Target, a hotdog fold thioesterase from Flavobacteriia: METLEITYTDVGDNFMTASMPVTSKVHQPDGVLNGGATVALAESLGGAASHVFVDTSKYLVRGVEIAANHLKSVRSGHVHAKAVLLHKGRTLQLWDIKVTDDEGNLISVVKLTNILLPKS

Starting minibinder, 67 residues: QEFSKEEKEVLEAIIEILARLAHIAFQEYRENKRSGNPDDEEEKEYRRRILLLMQLMHELQQAMQQQ

Co-folded model of the target and the binder:
């Protein structure tokens, strides 16, 4: 099992951020960041943000859909993810998650849809 | 080393407590921010607490997966 070194870096009224180093642990064979590791970063951040923004003693948060588009390769440094809550209804949340390199260039965009199910 | 069923149940309970504490801290952060007298130092402390709790939760989840 590969360990992802994710650090949660900031939180605000409708967002949360995280970073992850790009090392050989997350490379694909040609030496660039594996797109799956980027999705894992986004899922980890979305999960953390959901636990912050939702009272999980009252609601179960279930992922419905995650969609990712990888736009740029990264070989080293860090990647930085920002999850912004675009919509919070009674039963649906939509997160917009943008991943950037150290220079602020967009490397991936991710949309995460969750449902909120009342705990009995 | 693999955790026992009982150890996994305790760890999962701890993870859930951390998440609930983070949500409570977030509610306090939002209440301070919306109050008629917001306090910047309280805001920073709530944000720091939320991030620490989430980081601890992440590390525990990782440790459970490394069995």
């Amino acid at each position: 099992m590969e360990t992802l070194e994710i650090t949660y870096t900031d939180v605000g009224d409708n967002f949360m951020t995280a970073s992850m180093p790009v090392t050989s642990k997350v490379h694909q064979p040609d030496g660039v960041l594996n797109g799956g590791a980027t999705v894992a970063l986004a899922e980890s951040l979305g999960g953390a943000a959901s636990h912050v923004f939702v009272d999980t003693s009252k609601y179960l948060v279930r992922g419905v859909e995650i969609a990712a588009n990888h736009l740029k390769s990264v070989r080293s440094g860090h990647v930085h993810a920002k999850a912004v809550l675009l919509h919070k209804g009674r039963t649906l949340q939509l997160w917009d998650i943008k991943v950037t390199d150290d220079e602020g260039n967009l490397i991936s965009v991710v949309k995460l849809t969750n449902i909120l199910l009342p705990k009995s | 080393q693999e955790f026992s069923k009982e150890e996994k149940e305790v760890l999962e309970a701890i993870i859930e407590i951390l998440a609930r504490l983070a949500h409570i801290a977030f509610q306090e952060y939002r209440e301070n921010k919306r109050s008629g007298n917001p306090d910047d130092e309280e805001e920073k402390e709530y944000r720091r607490r939320i991030l620490l709790l989430m980081q601890l939760m992440h590390e525990l989840q990782q440790a459970m997966q490394q069995q």

The binder lays two helices across the target's N-terminal stretch (Thr3 to Met16), the helix bearing Ala48 to Phe53, and the loop from Val54 to Ser57. All structures and effects on binding here are computed, not measured. Each design adds swaps to the baseline, the best binder so far.

The first design is p.His23Val/p.His58Ile. His23 hydrogen-bonds to the target's Val52 backbone and lies against Phe53 to Asp55, while His58 bonds to the target's Leu4 backbone and touches Ile6 and Tyr8. Following these swaps, the complex shows severely impaired predicted binding. The binder cannot be placed with confidence. Neither new side chain can hydrogen-bond, which may matter, but their effects cannot be separated.

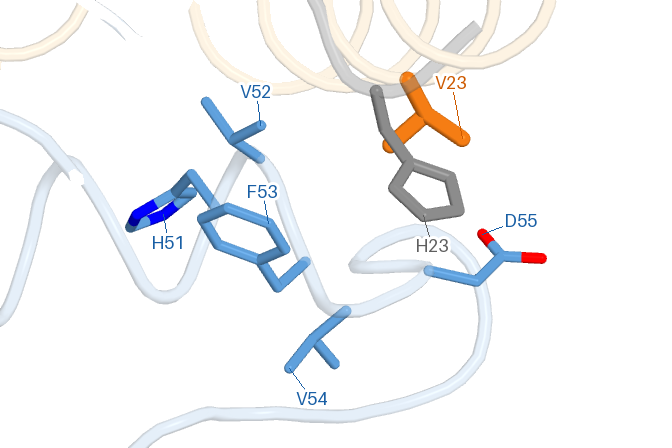
Swap p.His23Val beside target His51 to Asp55, with the old side chain gray, the new one orange and target residues blue. Throughout, dashed lines are the polar contacts of just the one model drawn; the discussion ignores those that don't recur across predictions.

In p.Arg30Met/p.Gln55Asn, the outgoing arginine forms a salt bridge with target Asp13, and the glutamine bonds to the target backbone at Ile6 and Tyr8. Scoring suggests better binding, and both swaps enter the baseline. Met30 rests on target Asp13, joined by binder Tyr29 and Lys33. The shorter Asn55 keeps the bond to target Tyr8 and also packs against it. Closer packing may outweigh the lost polar contacts.

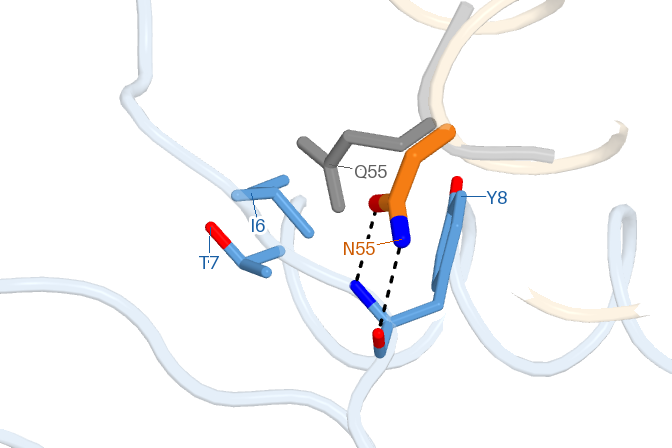
Swap p.Gln55Asn with target Ile6, Thr7 and Tyr8.

Design p.Glu16Asp/p.Tyr29Ile changes a glutamate paired with target Lys119 and a tyrosine covering target Gly12 and Asp13. The variant is predicted to bring no gain and no loss, so the baseline stays. Neither replacement holds a steady contact. Binder Phe26 and Lys33 engage target Asp13, perhaps compensating.

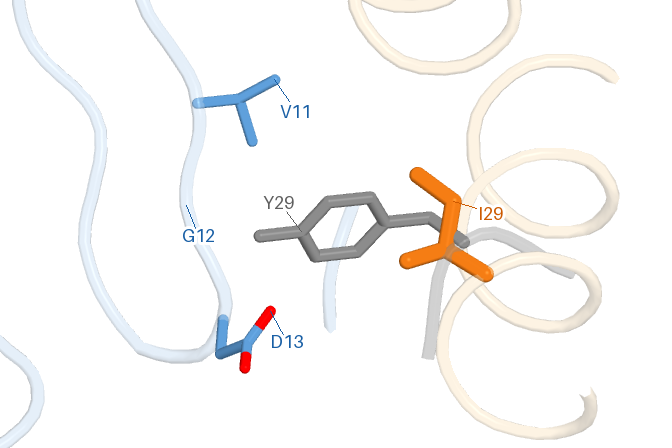
Swap p.Tyr29Ile with target Val11, Gly12 and Asp13.

Next, p.Glu16Tyr/p.Leu51Asn replaces that glutamate and a leucine lying along the target strand from Tyr8 to Val11. Think of it as a large downgrade to predicted binding. Tyr16 touches target Ser57. Asn51 bonds to the target's Thr9 backbone and meets Asp10, but leaves Tyr8 and Val11. A hydrogen bond is probably a poor substitute for that nonpolar cover.

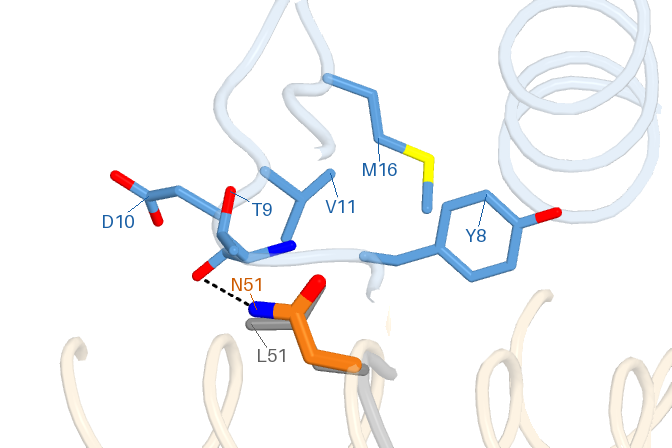
Swap p.Leu51Asn with target Tyr8 to Val11 and Met16.

In p.Ala19Asp/p.Gln62Asn, the alanine sits against target His51, and the glutamine touches target Thr3 and bonds to the Leu4 backbone. The computed effect is unfavorable for binding. Asp19 gains hydrogen bonds to target His51 and Thr56, while Asn62 scarcely reaches its former partners. The cost could lie in partly burying a charge or in shortening the amide side chain.

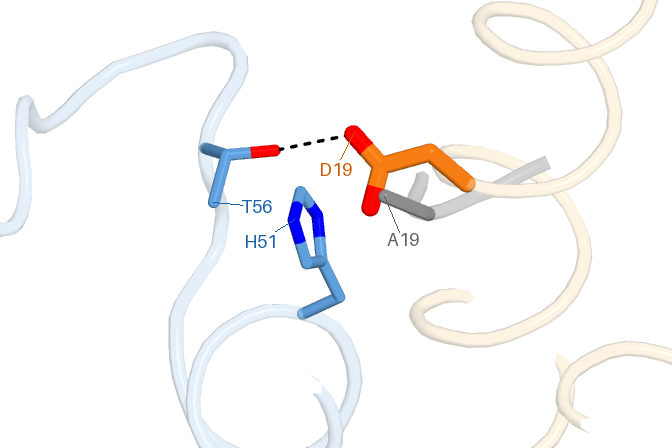
Swap p.Ala19Asp with target His51 and Thr56.

Design p.Glu16Gly/p.Ala19Gly removes the side chains facing target Lys119 and His51. Following it, the modelled complex shows essentially unchanged binding. The salt bridge disappears, Gly19 only grazes target His51, and binder Met54 picks up that histidine. Neither original side chain seems essential.

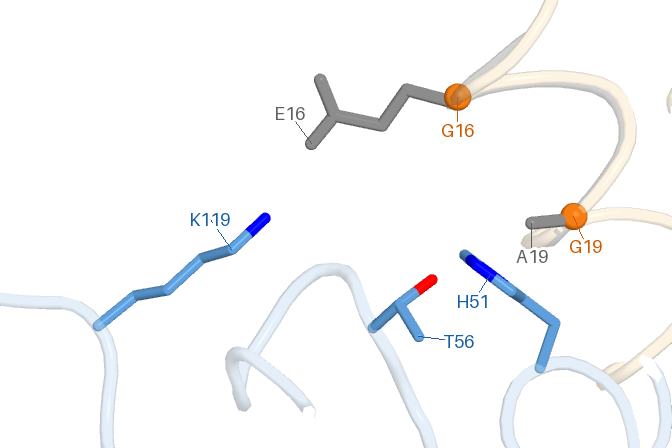
Swaps p.Ala19Gly and p.Glu16Gly with target His51, Thr56 and Lys119.

With p.His23Tyr/p.Ile50Tyr, the histidine being replaced bonds to the target backbone at Val52 and Val54, and the isoleucine contacts target Val11 and Val52. Scoring predicts much poorer binding. Tyr23 touches target Val54 and Asp55 without those bonds, Tyr50 extends to target Met16, and binder Phe26 loses target Phe53. The larger rings may crowd a close fit.

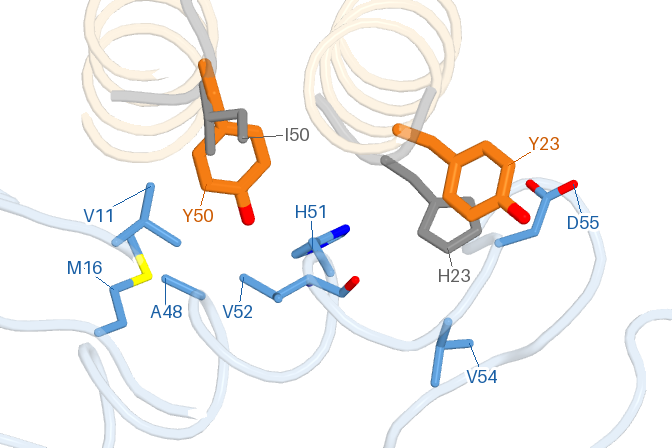
Swaps p.His23Tyr and p.Ile50Tyr with target Val11, Met16, Val52, Val54 and Asp55.

Design p.Arg47Gln/p.Gln62Arg exchanges an arginine that pairs with target Asp10 and touches Val11, plus the glutamine at target Thr3 and Leu4. This variant is expected to bind about as well as the baseline. Gln47 keeps target Val11 and bonds to its backbone, while Arg62 lies on target Thr3 and Glu5. Long polar side chains appear able to find alternative contacts here.

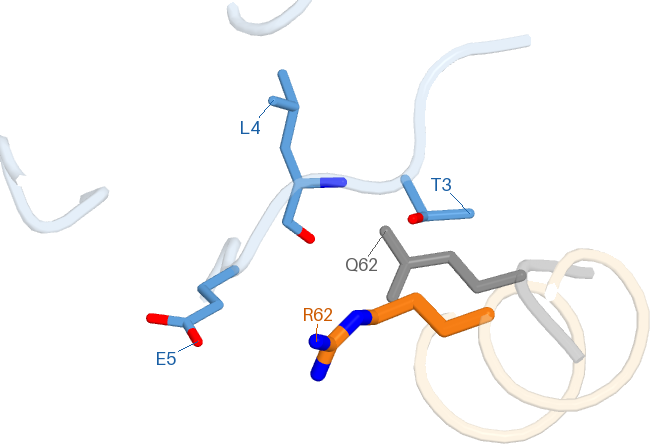
Swap p.Gln62Arg with target Thr3, Leu4 and Glu5.

In p.Phe26Leu/p.Ile50Val, the phenylalanine covers target Val52 and Phe53, and the isoleucine touches target Val11 and Val52. The pair counts as a predicted downgrade to binding. Both smaller residues keep the same partners, so the contacts alone do not explain the loss. Their fit may be looser.

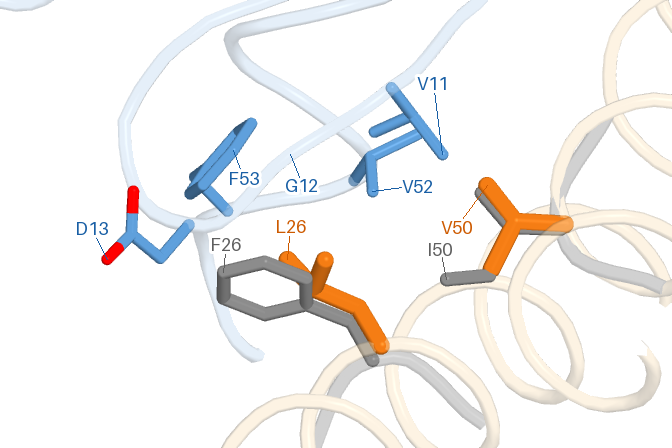
Swaps p.Phe26Leu and p.Ile50Val with target Val11, Val52 and Phe53.

Design p.Arg20Gln/p.Phe26Val alters the same phenylalanine and an arginine that pairs with target Asp55 and bonds to Ser57. The predicted effect on binding is strongly unfavorable. Gln20 hardly reaches target Ser57, and Val26 retains only target Val52. Binder His23 and Ile50 also lose their hold on that valine, suggesting that the whole patch loosens.

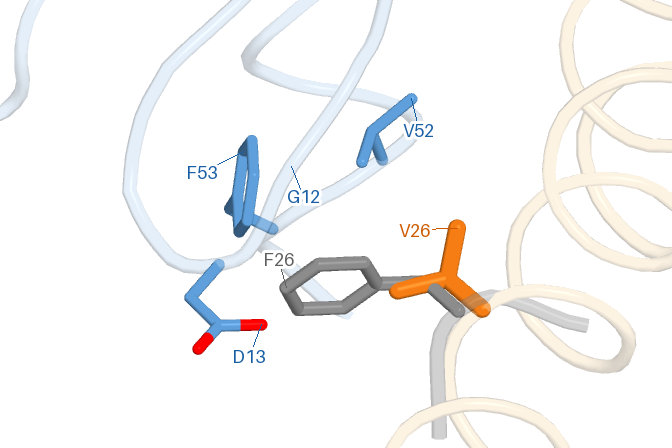
Swap p.Phe26Val with target Gly12, Asp13, Val52 and Phe53.

In p.Ala19Gly/p.Met54Gly, the alanine touches target His51, and the methionine nestles among target Tyr8, Met16, Ala48 and Val52. Following these swaps, predicted binding is about unchanged. The glycines merely brush target His51 and Tyr8. The contacts do not explain why so much lost packing is tolerated, though binder Glu16, Tyr29 and Lys33 gain polar interactions.

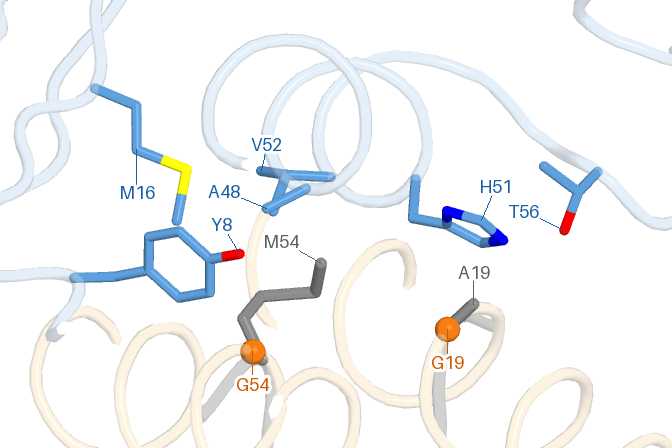
Swaps p.Met54Gly and p.Ala19Gly with target Tyr8, Met16, Ala48, His51 and Val52.

Design p.Glu16Tyr/p.Arg20Lys revisits the glutamate at target Lys119 and the arginine at target Asp55 and Ser57. Scoring suggests much the same binding. Lys20 preserves the salt bridge and hydrogen bond, and Tyr16 again touches target Ser57. Since Tyr16 is tolerated here, p.Leu51Asn is the likelier cause of the earlier loss.

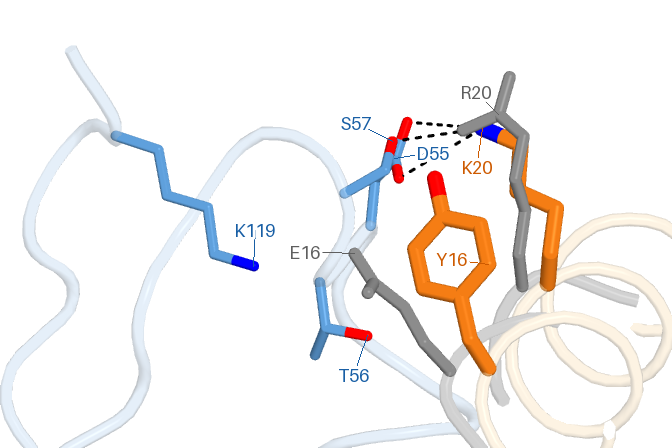
Swaps p.Arg20Lys and p.Glu16Tyr with target Asp55, Ser57 and Lys119.

In p.His58Leu/p.Glu59Arg, the histidine lies on target Ile6 and Tyr8, and the glutamate has no lasting contact. The variant is a keeper, predicted to bind better, and both swaps join the baseline. Leu58 covers the same residues, and Arg59 bonds to the target's Ile6 backbone. Leucine plausibly suits this greasy surface, and arginine offers a hydrogen-bond donor that glutamate lacks. Either could account for the gain.

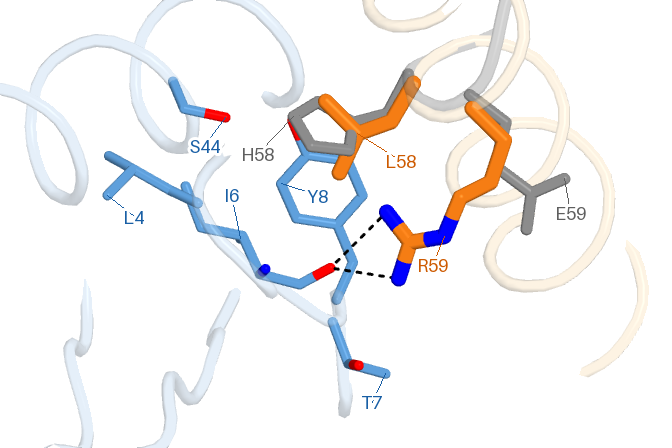
Swaps p.His58Leu and p.Glu59Arg with target Leu4, Ile6 and Tyr8.

Design p.His23Lys/p.Gln66Ala changes the histidine bonded to the target's Val52 backbone and a glutamine bonded to target Thr3. Think of this as a downgrade to expected binding. Both bonds vanish, and binder Ile50 and Met57 slip off target Val52 and His51. Flexible lysine may fail to hold the region as the compact ring does, though Ala66 could contribute.

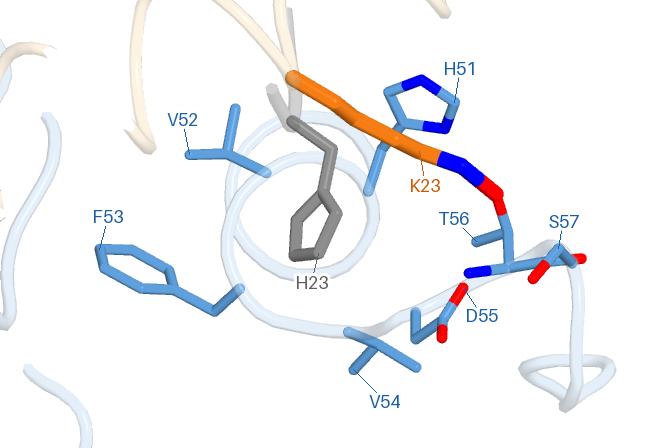
Swap p.His23Lys with target His51 to Ser57.

With p.Met54His/p.Leu58Asp, the methionine leaves the hollow formed by target Tyr8, Met16, Ala48 and Val52, and the leucine leaves target Ile6 and Tyr8. The modelled effect is strongly unfavorable for binding. His54 keeps the methionine's partners, but Asp58 loses target Ile6, and binder Ala19 and Met57 lose target His51. A rigid ring in the hollow and a charge against nonpolar surface are both plausible costs.

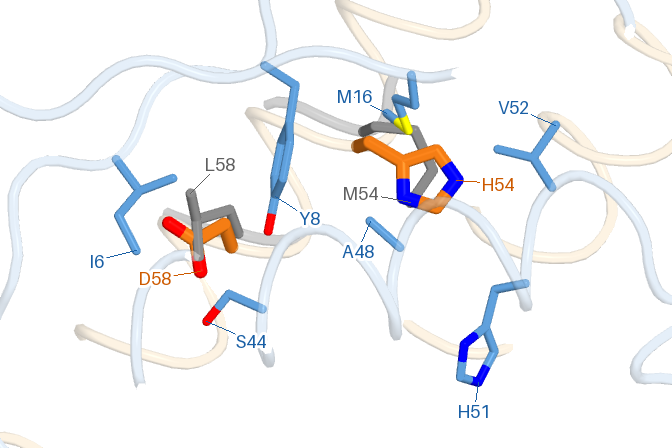
Swaps p.Met54His and p.Leu58Asp with target Ile6, Tyr8, Met16, Ala48 and Val52.

Design p.Phe26His/p.Ile50Val returns to the residues covering target Val11, Val52 and Phe53. Following it, the complex shows roughly unchanged computed binding. Both replacements keep their partners, His26 adds target Asp13, and binder Tyr46 takes over target Gly12 from Tyr29. Val50 also accompanied Leu26, so the difference points to position 26, where a flat ring seems preferable.

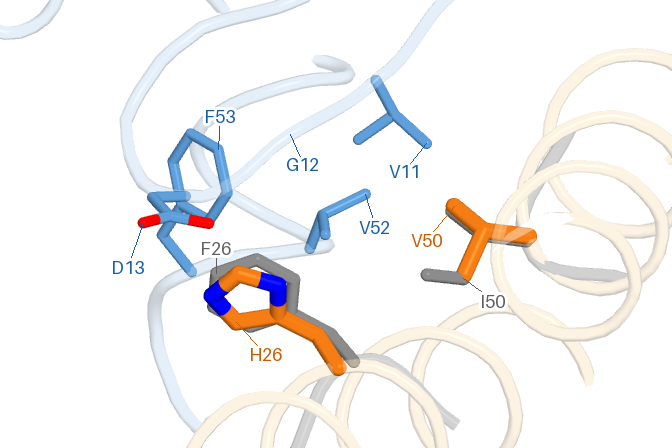
Swaps p.Phe26His and p.Ile50Val with target Val11, Asp13, Val52 and Phe53.

In p.Arg47Asn/p.Met54Phe, the arginine engages target Asp10 and Val11, and the methionine fills the hollow beside target Tyr8. Scoring predicts far poorer binding. Asn47 trades the salt bridge for hydrogen bonds, Phe54 adds target His51, and binder Ile50 loses target Val52. As glycine was tolerated at 54, the ring may be wedging the surfaces apart, although the shorter Asn47 could share the blame.

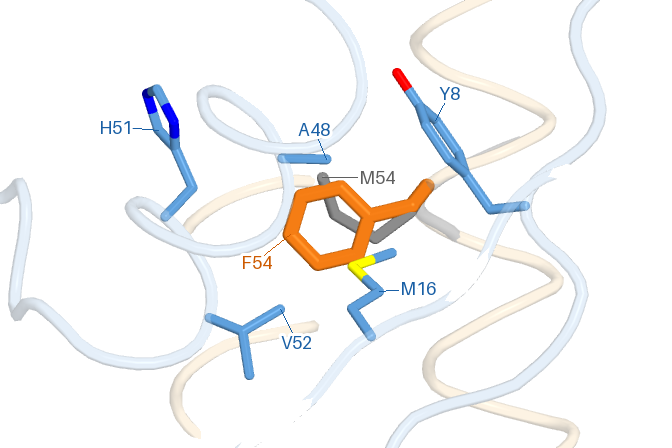
Swap p.Met54Phe with target Tyr8, Met16, Ala48, His51 and Val52.

Design p.Leu51Glu/p.Arg59Gln replaces the leucine along target Tyr8 to Val11 and the arginine bonded to the target's Ile6 backbone. The variant is dropped, with much worse predicted binding. Glu51 loses target Tyr8 and Val11 and brings its negative charge close to Asp10, while Gln59 has no stable contact. Lost nonpolar cover, as with Asn51, is probably compounded by repulsion.

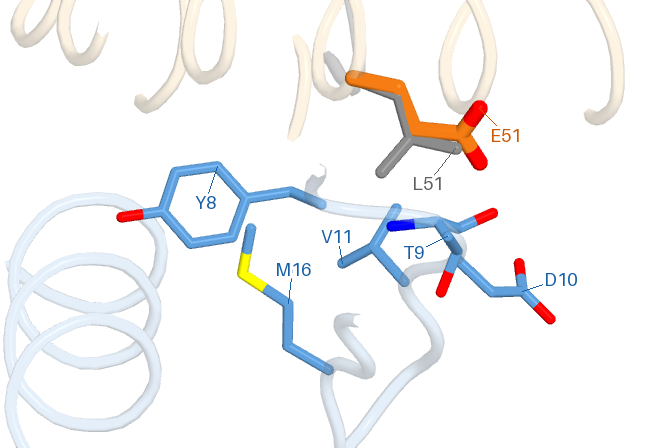
Swap p.Leu51Glu with target Tyr8 to Val11 and Met16.

The best design overall carries p.Arg30Met/p.Gln55Asn/p.His58Leu/p.Glu59Arg and is predicted to bind better than the start, with a confidently modelled interface: QEFSKEEKEVLEAIIEILARLAHIAFQEYMENKRSGNPDDEEEKEYRRRILLLMNLMLRLQQAMQQQ

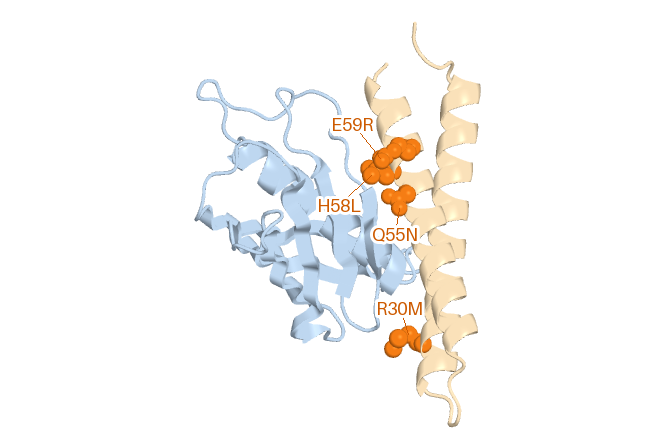
The whole final complex, target pale blue and binder pale orange, with side chains that differ from the start as orange spheres.

For this target, the predictions favor nonpolar packing combined with hydrogen bonds to its exposed backbone, though paired swaps leave individual contributions uncertain. On the binder's first helix, they favor His23 bonding to target Val52 and a ring, phenylalanine or histidine, at 26 over target Val52 and Phe53. Position 20 does well with a positive side chain, and Met30 is accommodated against target Asp13. On the second helix, they favor isoleucine or valine at 50, leucine at 51 and 58, and the donors Asn55 and Arg59 facing the target backbone at Tyr8 and Ile6. Binder positions 16 and 29 appear permissive, and 47 and 62 accept glutamine or arginine.

The predictions argue against replacing binder His23, placing aliphatic residues at 26, or putting rings at 50 or 54. They also disfavor polar residues at 51 and acidic ones at 19 or 58. An added hydrogen bond is not enough in itself, since several designs gain one and still lose predicted binding.